# Reshaping a nanobody against a NIPSNAP domain protein

The target is a NIPSNAP domain-containing protein from an unclassified Mesorhizobium: MTGVVVIQIHHLRSGAEADFAGNFETDAVPVLIGASGRLLGAFITEHAENSFPRLPVRLSENVFIAVTGFDSPEAHASYEAAVAASPQWQAADVTWRTETLRLTPTSQSLLR

The starting binder is a nanobody: QVQLVESGGGSVQAGGSLRLSCAASGYTSSISVMGWFRQAPGKEREGVAALSVKKGRTYYADSVKGRFTVSLDNAKNTVYLQMNSLKPEDTALYYCAAYEIRFRGRVIPLPTEYWGQGTQVTVSA

Predicted complex (target, then binder):
């Protein structure tokens, strides 16, 4: 069902990793699910393994990475708008850079 | 293992109200988020409302905002969807879902999803 996969990389101020992840779970994930998105996984801290070789992360960086799925680019845009409007989700307070990558869920489906 | 059972569906005239219930049983202490989805004939399943179990934070799709309310009764492990001012376009099979979200070290793996079998809501003009 997932038409696109989105990788969002939040670069955090030192020491903010655990609180950011908790707030993501309680404040962003309900928005994600309500907007018909799916949480595929997430990673935190500078010791996170590089499970996505093409991700622009370094082991020494304080990051939170969210991997989400949406049925369409439009559904992703709706989630982003809803998160931006949410008074509960204040990611900007502790982030200094956010990168967003949008990917086809499987590259093999293009070879059919 | 978590089991979800929806109830409260039925037929109602436009402008009416219904209250859906979703009773959760099993190992529910690890459930982080619960939500309601719906699927109308010929359409993709869409999110309707969601609730954070720990903080009680709620989210609503724009199409239902102001008309639907999601709530949780922790004592009964039951989430509700109060649907007011119902419209024919609200006609759908409504599903309850629960999401187990957990850290394993520095990773949140794919959440475990639990789904009910759905309850039909039909709104006549």
């Amino acid at each position: 069902m997932t038409g696109v996969v989105v990788i969002q990389i939040h670069h955090l101020r030192s020491g903010a990793e655990a609180d950011f992840a908790g707030n993501f779970e309680t404040d962003a994930v309900p928005v994600l699910i309500g907007a018909s998105g799916r949480l595929l996984g997430a990673f935190i801290t500078e010791h996170a393994e590089n499970s996505f070789p093409r991700l622009p992360v370094r082991l020494s960086e304080n990051v939170f990475i969210a991997v989400t799925g949406f049925d369409s680019p439009e559904a992703h845009a709706s989630y982003e708008a809803a998160v931006a409007a949410s008074p509960q989700w204040q990611a900007a307070d502790v982030t200094w850079r956010t990168e967003t990558l949008r990917l086809t869920p499987t590259s093999q489906s293009l070879l059919r | 293992q978590v089991q979800l059972v929806e109830s409260g569906g039925g037929s109602v005239q436009a402008g009416g109200s219904l209250r859906l219930s979703c009773a959760a049983s099993g190992y529910t202490s690890s459930i982080s988020v619960m939500g309601w989805f719906r699927q109308a004939p010929g359409k993709e399943r869409e999110g309707v409302a969601a609730l954070s179990v720990k903080k009680g934070r709620t989210y609503y799709a724009d199409s239902v905002k102001g008309r639907f309310t999601v709530s949780l009764d922790n004592a009964k492990n039951t989430v509700y969807l109060q649907m007011n001012s119902l419209k024919p376009e609200d006609t759908a099979l409504y599903y309850c879902a629960a999401y187990e979200i957990r850290f394993r070290g520095r990773v949140i793996p794919l959440p475990t999803e639990y789904w009910g079998q759905g309850t039909q809501v039909t709104v006549s003009a």

The site has two parts. A helical stretch of the target, including acidic Glu25 and Asp27 and nonpolar Val29, Pro30 and Ile33, meets all three of the binder's variable loops, or CDRs. Beside it, a target strand running from Leu39 to Ile44 pairs with CDR3.

Nothing here is measured: both structures and outcomes are computed predictions. Residues are numbered sequentially along each chain, and each trial makes a binder substitution in the running best, initially the starting design.

## 1. I101N

Should I101N be considered a gain-of-binding variant? No, it is predicted to lose binding heavily. Ile101 in CDR3 rests against the target's Glu25 and Val29. With asparagine, the binder cannot be placed reliably, perhaps because a polar amide is a poor replacement for hydrocarbon against this helix.

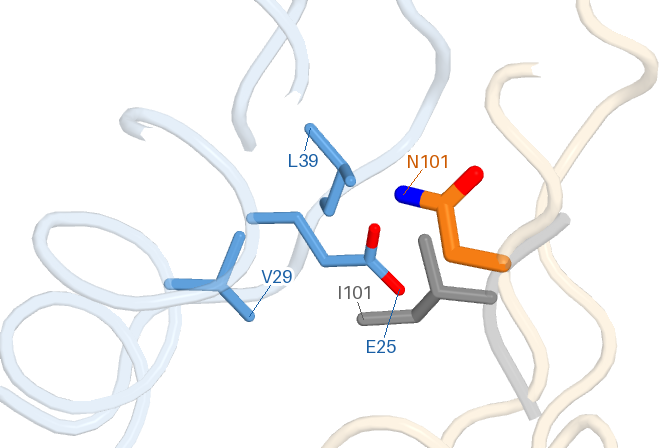
I101N, with the old side chain in gray, the new one in orange, and target residues Glu25, Val29 and Leu39 in blue. Dashes in these pictures mark polar contacts in a single prediction; the description keeps to bonds found in a majority of the models.

## 2. S52I

Would the S52I variant outcompete the running best? No, it is expected to lose by a wide margin. Ser52 in CDR2 sits against the target's Thr26. Isoleucine yields no dependable binding arrangement, which suggests there is little room for a larger, branched side chain.

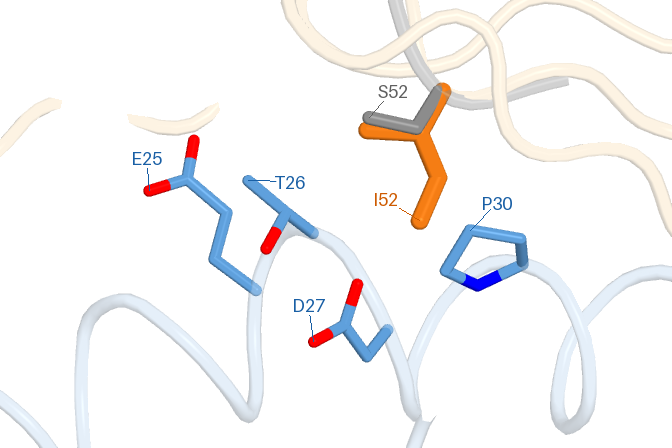
S52I laid onto the earlier design's pose, with target residues Glu25, Thr26, Asp27 and Pro30.

## 3. Y59F

Were the binder to carry Y59F, how would it fare? Likely on par with the running best in predicted binding. Tyr59 in CDR2 covers the target's Val31, Gly34, Ala35 and Ala82. Phenylalanine keeps these and adds Pro30, while binder Arg57 settles against target Asp27. The hydroxyl seems dispensable, but with no advantage to removing it, tyrosine stays.

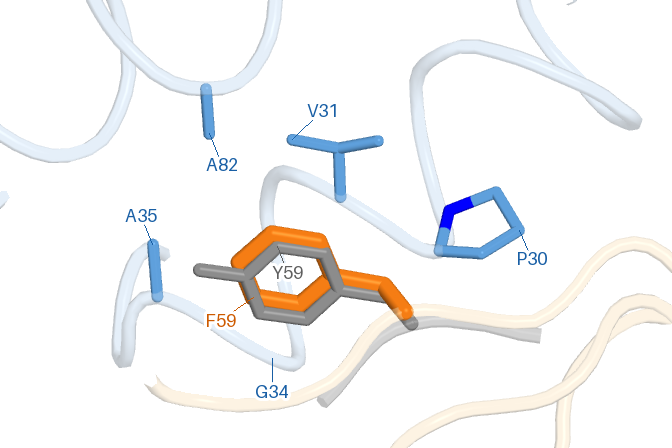
Y59F beside target residues Pro30, Val31, Gly34, Ala35 and Ala82.

## 4. K54Y

Is K54Y better, worse or a tie? Much worse, by prediction. Lys54 in CDR2 forms a salt bridge with the target's Glu25 and touches Thr26. Tyrosine gives no trustworthy complex to inspect, so the lost positive charge and the bulky ring are both possible causes.

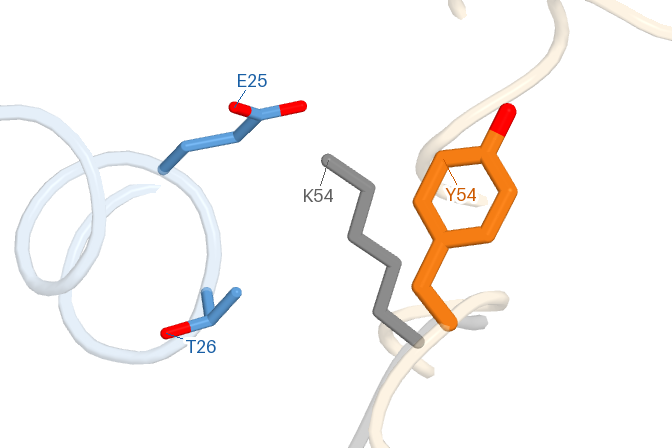
K54Y with the target's Glu25 and Thr26.

## 5. S52R

Would S52R be a gain or a loss for binding? A large predicted loss. Arginine might seem suited to the acidic helix, yet replacing the serine beside target Thr26 leaves the binder's placement uncertain. As with isoleucine, crowding is a reasonable guess.

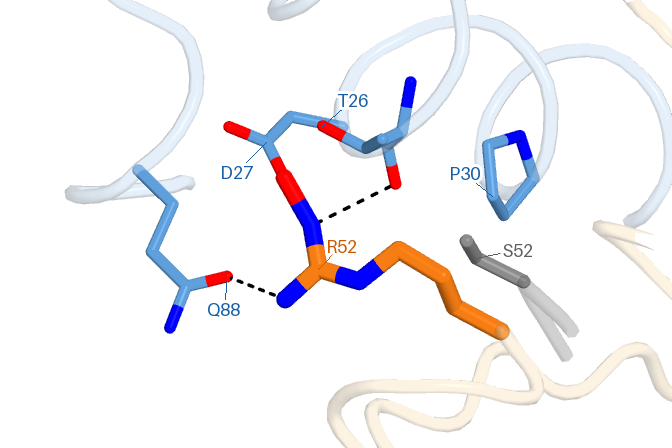
S52R with the target's Thr26, Asp27, Pro30 and Gln88.

## 6. V33P

Does V33P count as a gain-of-binding variant? No, modelled binding falls sharply. Val33 in CDR1 meets the target's nonpolar Val29, Pro30 and Ile33, and the proline variant finds no convincing fit. Proline is also nonpolar, but it restricts the backbone and removes an amide hydrogen, so it may distort the loop.

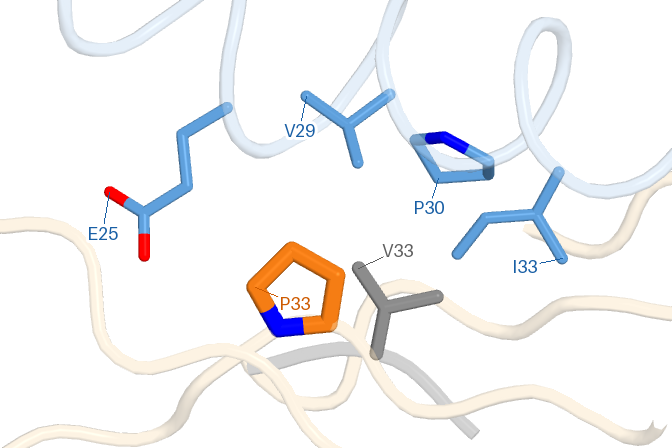
V33P near target residues Glu25, Val29, Pro30 and Ile33.

## 7. I108S

Would the I108S variant outcompete the running best? No, the prediction is that it would lose. Ile108 in CDR3 lies against target Ala42, and their backbones share a hydrogen bond. Serine bonds to that backbone through its side chain instead. Binder Phe103 picks up target Ala42 and Phe64, apparently too little to offset the lost backbone pairing and nonpolar contact.

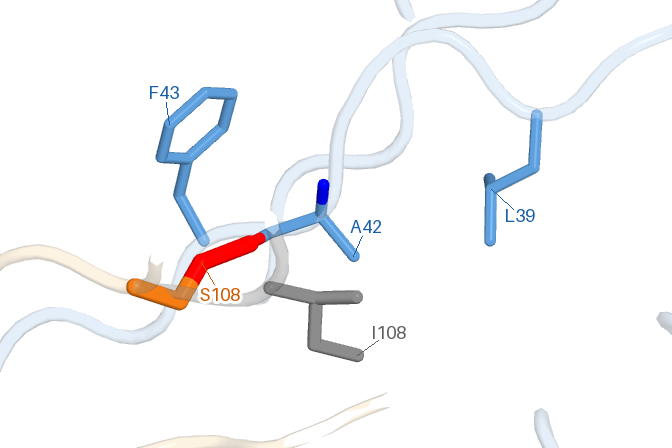
I108S alongside the target's Leu39, Ala42 and Phe43.

## 8. S52D

Were the binder to carry S52D, how would it fare? Far worse than the running best, according to the prediction. Serine's contact with target Thr26 again gives way to an uncertain complex. Nearby acids could repel aspartate, but size is the simpler inference, since larger nonpolar, positive and negative side chains all fare badly.

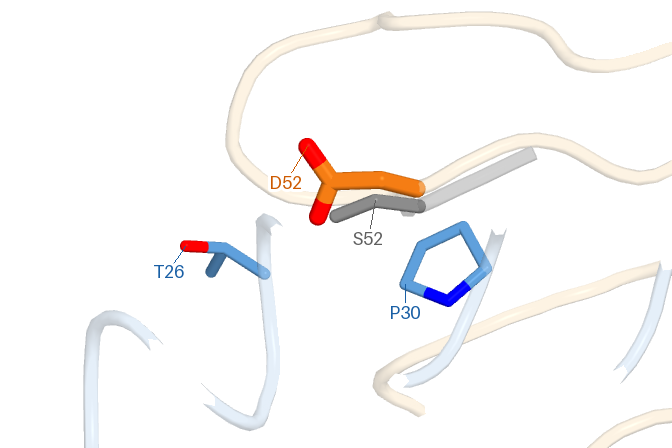
S52D with target residues Thr26 and Pro30.

## 9. R106H

Which describes R106H: better, worse or a tie? A computed tie. Arg106 in CDR3 touches target Ile44 and makes a backbone hydrogen bond with it. Histidine preserves both contacts and also reaches target Glu46. Arginine's charge therefore looks inessential, though the running best keeps it.

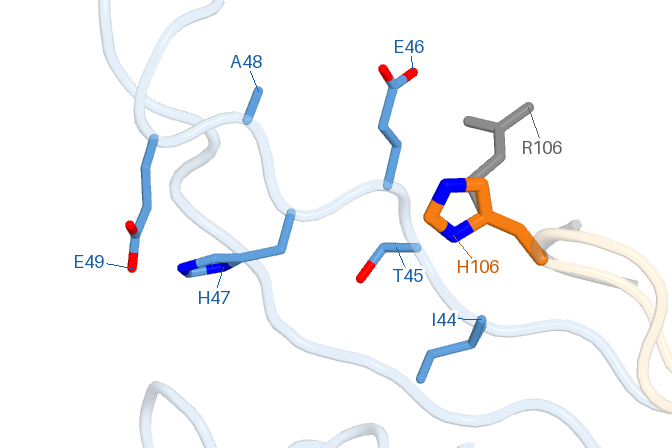
R106H beside the target segment from Ile44 to Glu49.

## 10. L110T

Would L110T be a gain or a loss for binding? A predicted gain. Leu110 in CDR3 leans on target Leu40, whereas threonine hydrogen-bonds to the backbone of both Leu39 and Leu40. A hydroxyl can donate and accept hydrogen bonds, which probably suits this strand edge.

Elsewhere, binder Ile108 gains contact with target Phe64, and binder Ile101 loses target Val29. L110T is carried forward in the new running best.

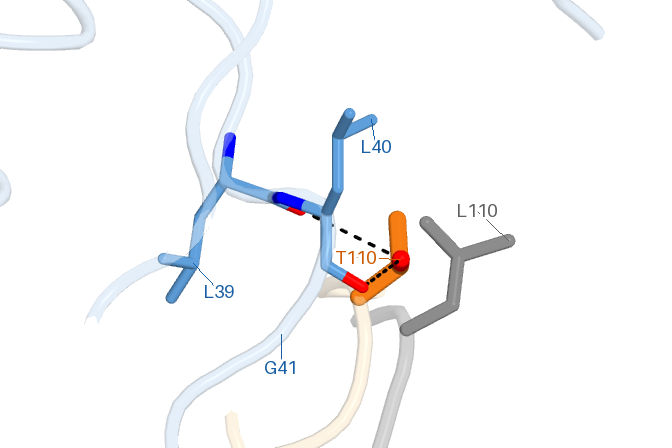
L110T with the target's Leu39, Leu40 and Gly41.

## 11. R106G

Should R106G be considered a gain-of-binding variant? No, it is expected to lose binding. Glycine retains the backbone hydrogen bond to target Ile44 but gives up arginine's packing against it. Given the earlier tie with histidine, a side chain here seems useful for covering the strand or steadying the loop.

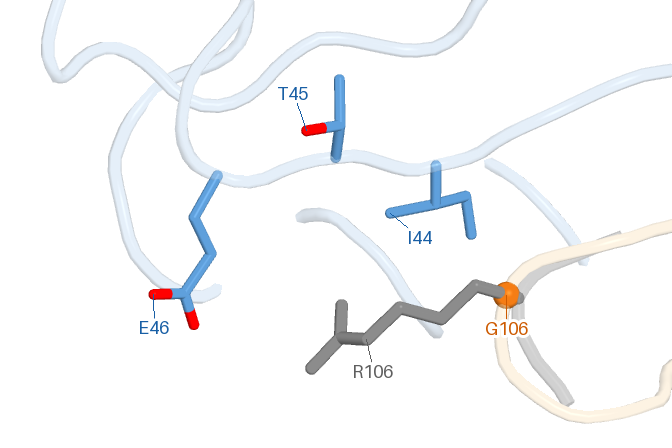
R106G near target residues Ile44, Thr45 and Glu46.

## 12. I108F

Would the I108F variant outcompete the running best? No, it is predicted to fall behind. Binder Ile108 now touches the target's Ala42 and Phe64. Phenylalanine keeps the packing and backbone bond with Ala42, and trades Phe64 for the target's Phe24, Glu25 and Leu39. These broader contacts do not explain the loss, though the ring may fit awkwardly.

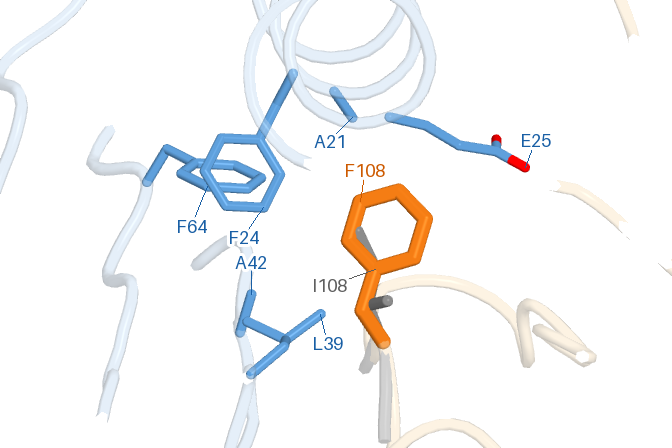
I108F among the target's Ala21, Phe24, Glu25, Leu39, Ala42 and Phe64.

## 13. K55L

Were the binder to carry K55L, how would it fare? Its modelled binding is far worse. In the running best, Lys55 of CDR2 hydrogen-bonds to target Asn23 and touches Thr26; leucine keeps only the latter. Binder Lys54 also loses target Thr26, and binder Thr110 its bond to target Leu39. A nonpolar side chain on this polar patch may unsettle the wider interface.

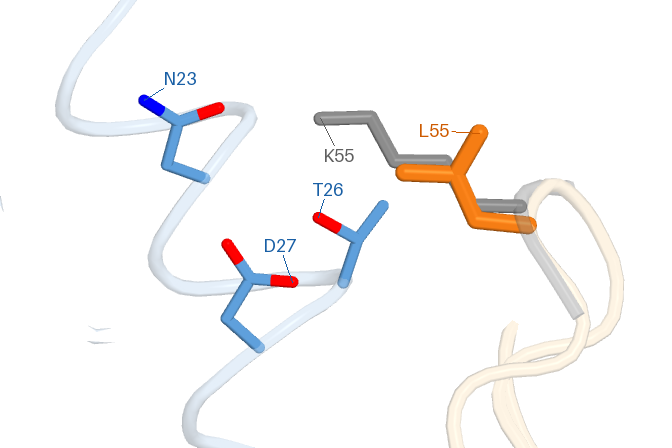
K55L with target residues Asn23, Thr26 and Asp27.

## 14. Y59R

Does Y59R come out better, worse or tied? Worse, by a large predicted margin. Tyrosine's ring lies over the target's Val31, Gly34, Ala35 and Ala82, while arginine produces no reliable complex. Together with the phenylalanine tie, this suggests that the nonpolar patch prefers an aromatic ring to a flexible, charged chain.

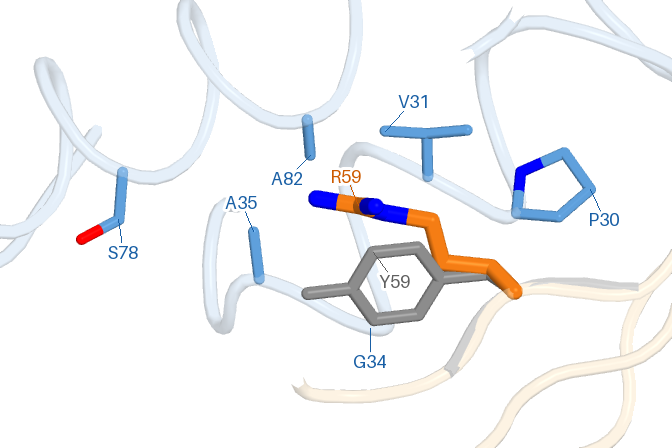
Y59R laid onto the earlier design's pose, with the target's Pro30, Val31, Gly34, Ala35, Ser78 and Ala82.

## 15. P111F

Would P111F be a gain or a loss for binding? A steep computed loss. Both proline and phenylalanine touch target Leu39, but the rest of CDR3 suffers. Binder Arg106 loses its packing and backbone bond with target Ile44, and binder Ile108 its backbone bond with target Ala42. Compact, rigid proline may hold the loop in shape for strand pairing.

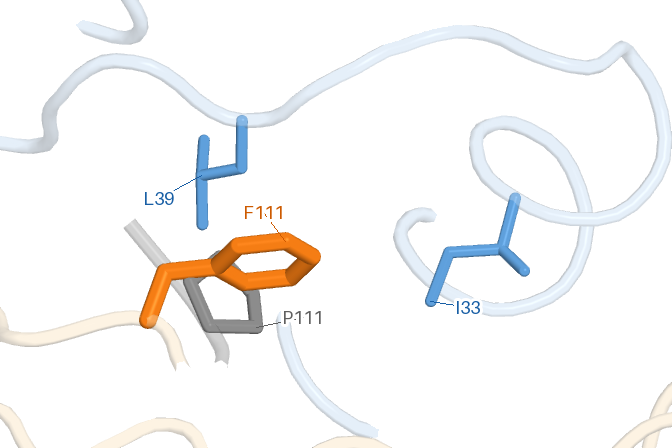
P111F beside the target's Ile33 and Leu39.

## 16. R57S

Should R57S be considered a gain-of-binding variant? Yes, it is predicted to gain binding. Arg57 in CDR2 forms a salt bridge with target Asp27 and rests against both Asp27 and Gln88. Serine hydrogen-bonds to Asp27 and still touches Gln88, while binder Lys55 now meets Asp27 and takes over the salt bridge.

Binder Lys54 also gains packing against target Glu25, although framework Gly47 loses its hydrogen bond to target Ser36. The smaller residue may relieve a crowded cluster of positive charges. R57S is carried forward.

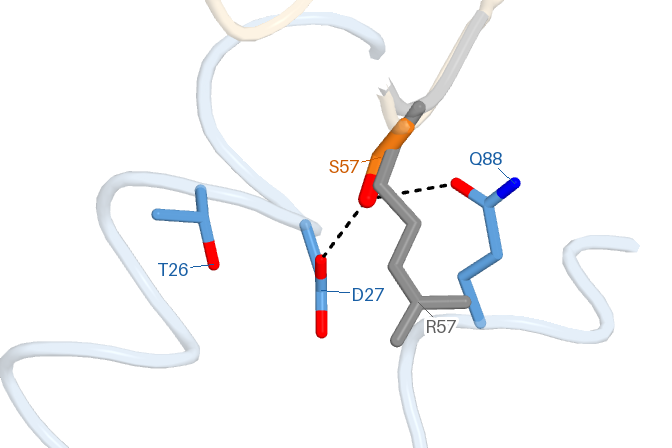
R57S with target residues Thr26, Asp27 and Gln88.

## What this target wants from a binder

The overall best carries L110T and R57S, has a confidently modelled interface, and is predicted to bind far better than the start: QVQLVESGGGSVQAGGSLRLSCAASGYTSSISVMGWFRQAPGKEREGVAALSVKKGSTYYADSVKGRFTVSLDNAKNTVYLQMNSLKPEDTALYYCAAYEIRFRGRVIPTPTEYWGQGTQVTVSA

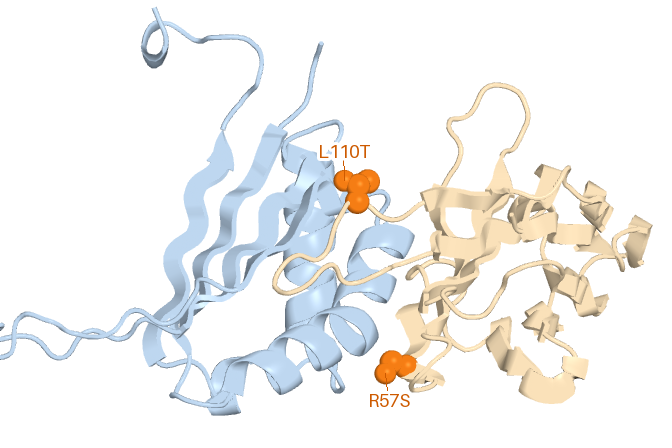
The final complex, with the target in pale blue, the binder in pale orange, and the binder's Ser57 and Thr110 side chains as orange spheres.

Around the target's Glu25, Thr26 and Asp27, the predictions favor binder lysines at 54 and 55, accompanied by small serines at 52 and 57. The placement of positive charge appears to matter more than its amount. Along the helix's nonpolar surface, they favor keeping binder Val33 and Ile101, with tyrosine or phenylalanine at 59.

Along the target's strand, they favor backbone pairing through binder positions 106 and 108, with arginine or histidine at the first and isoleucine at the second. Binder Thr110 supplies a hydroxyl for the strand's backbone, and Pro111 seems to maintain the loop's shape.

In the binder, the predictions argue against enlarging Ser52, replacing either lysine with a hydrophobic residue, or putting proline at 33, arginine at 59 or asparagine at 101. Beside the strand, they disfavor glycine at 106, serine at 108, and a bulky ring at 108 or 111.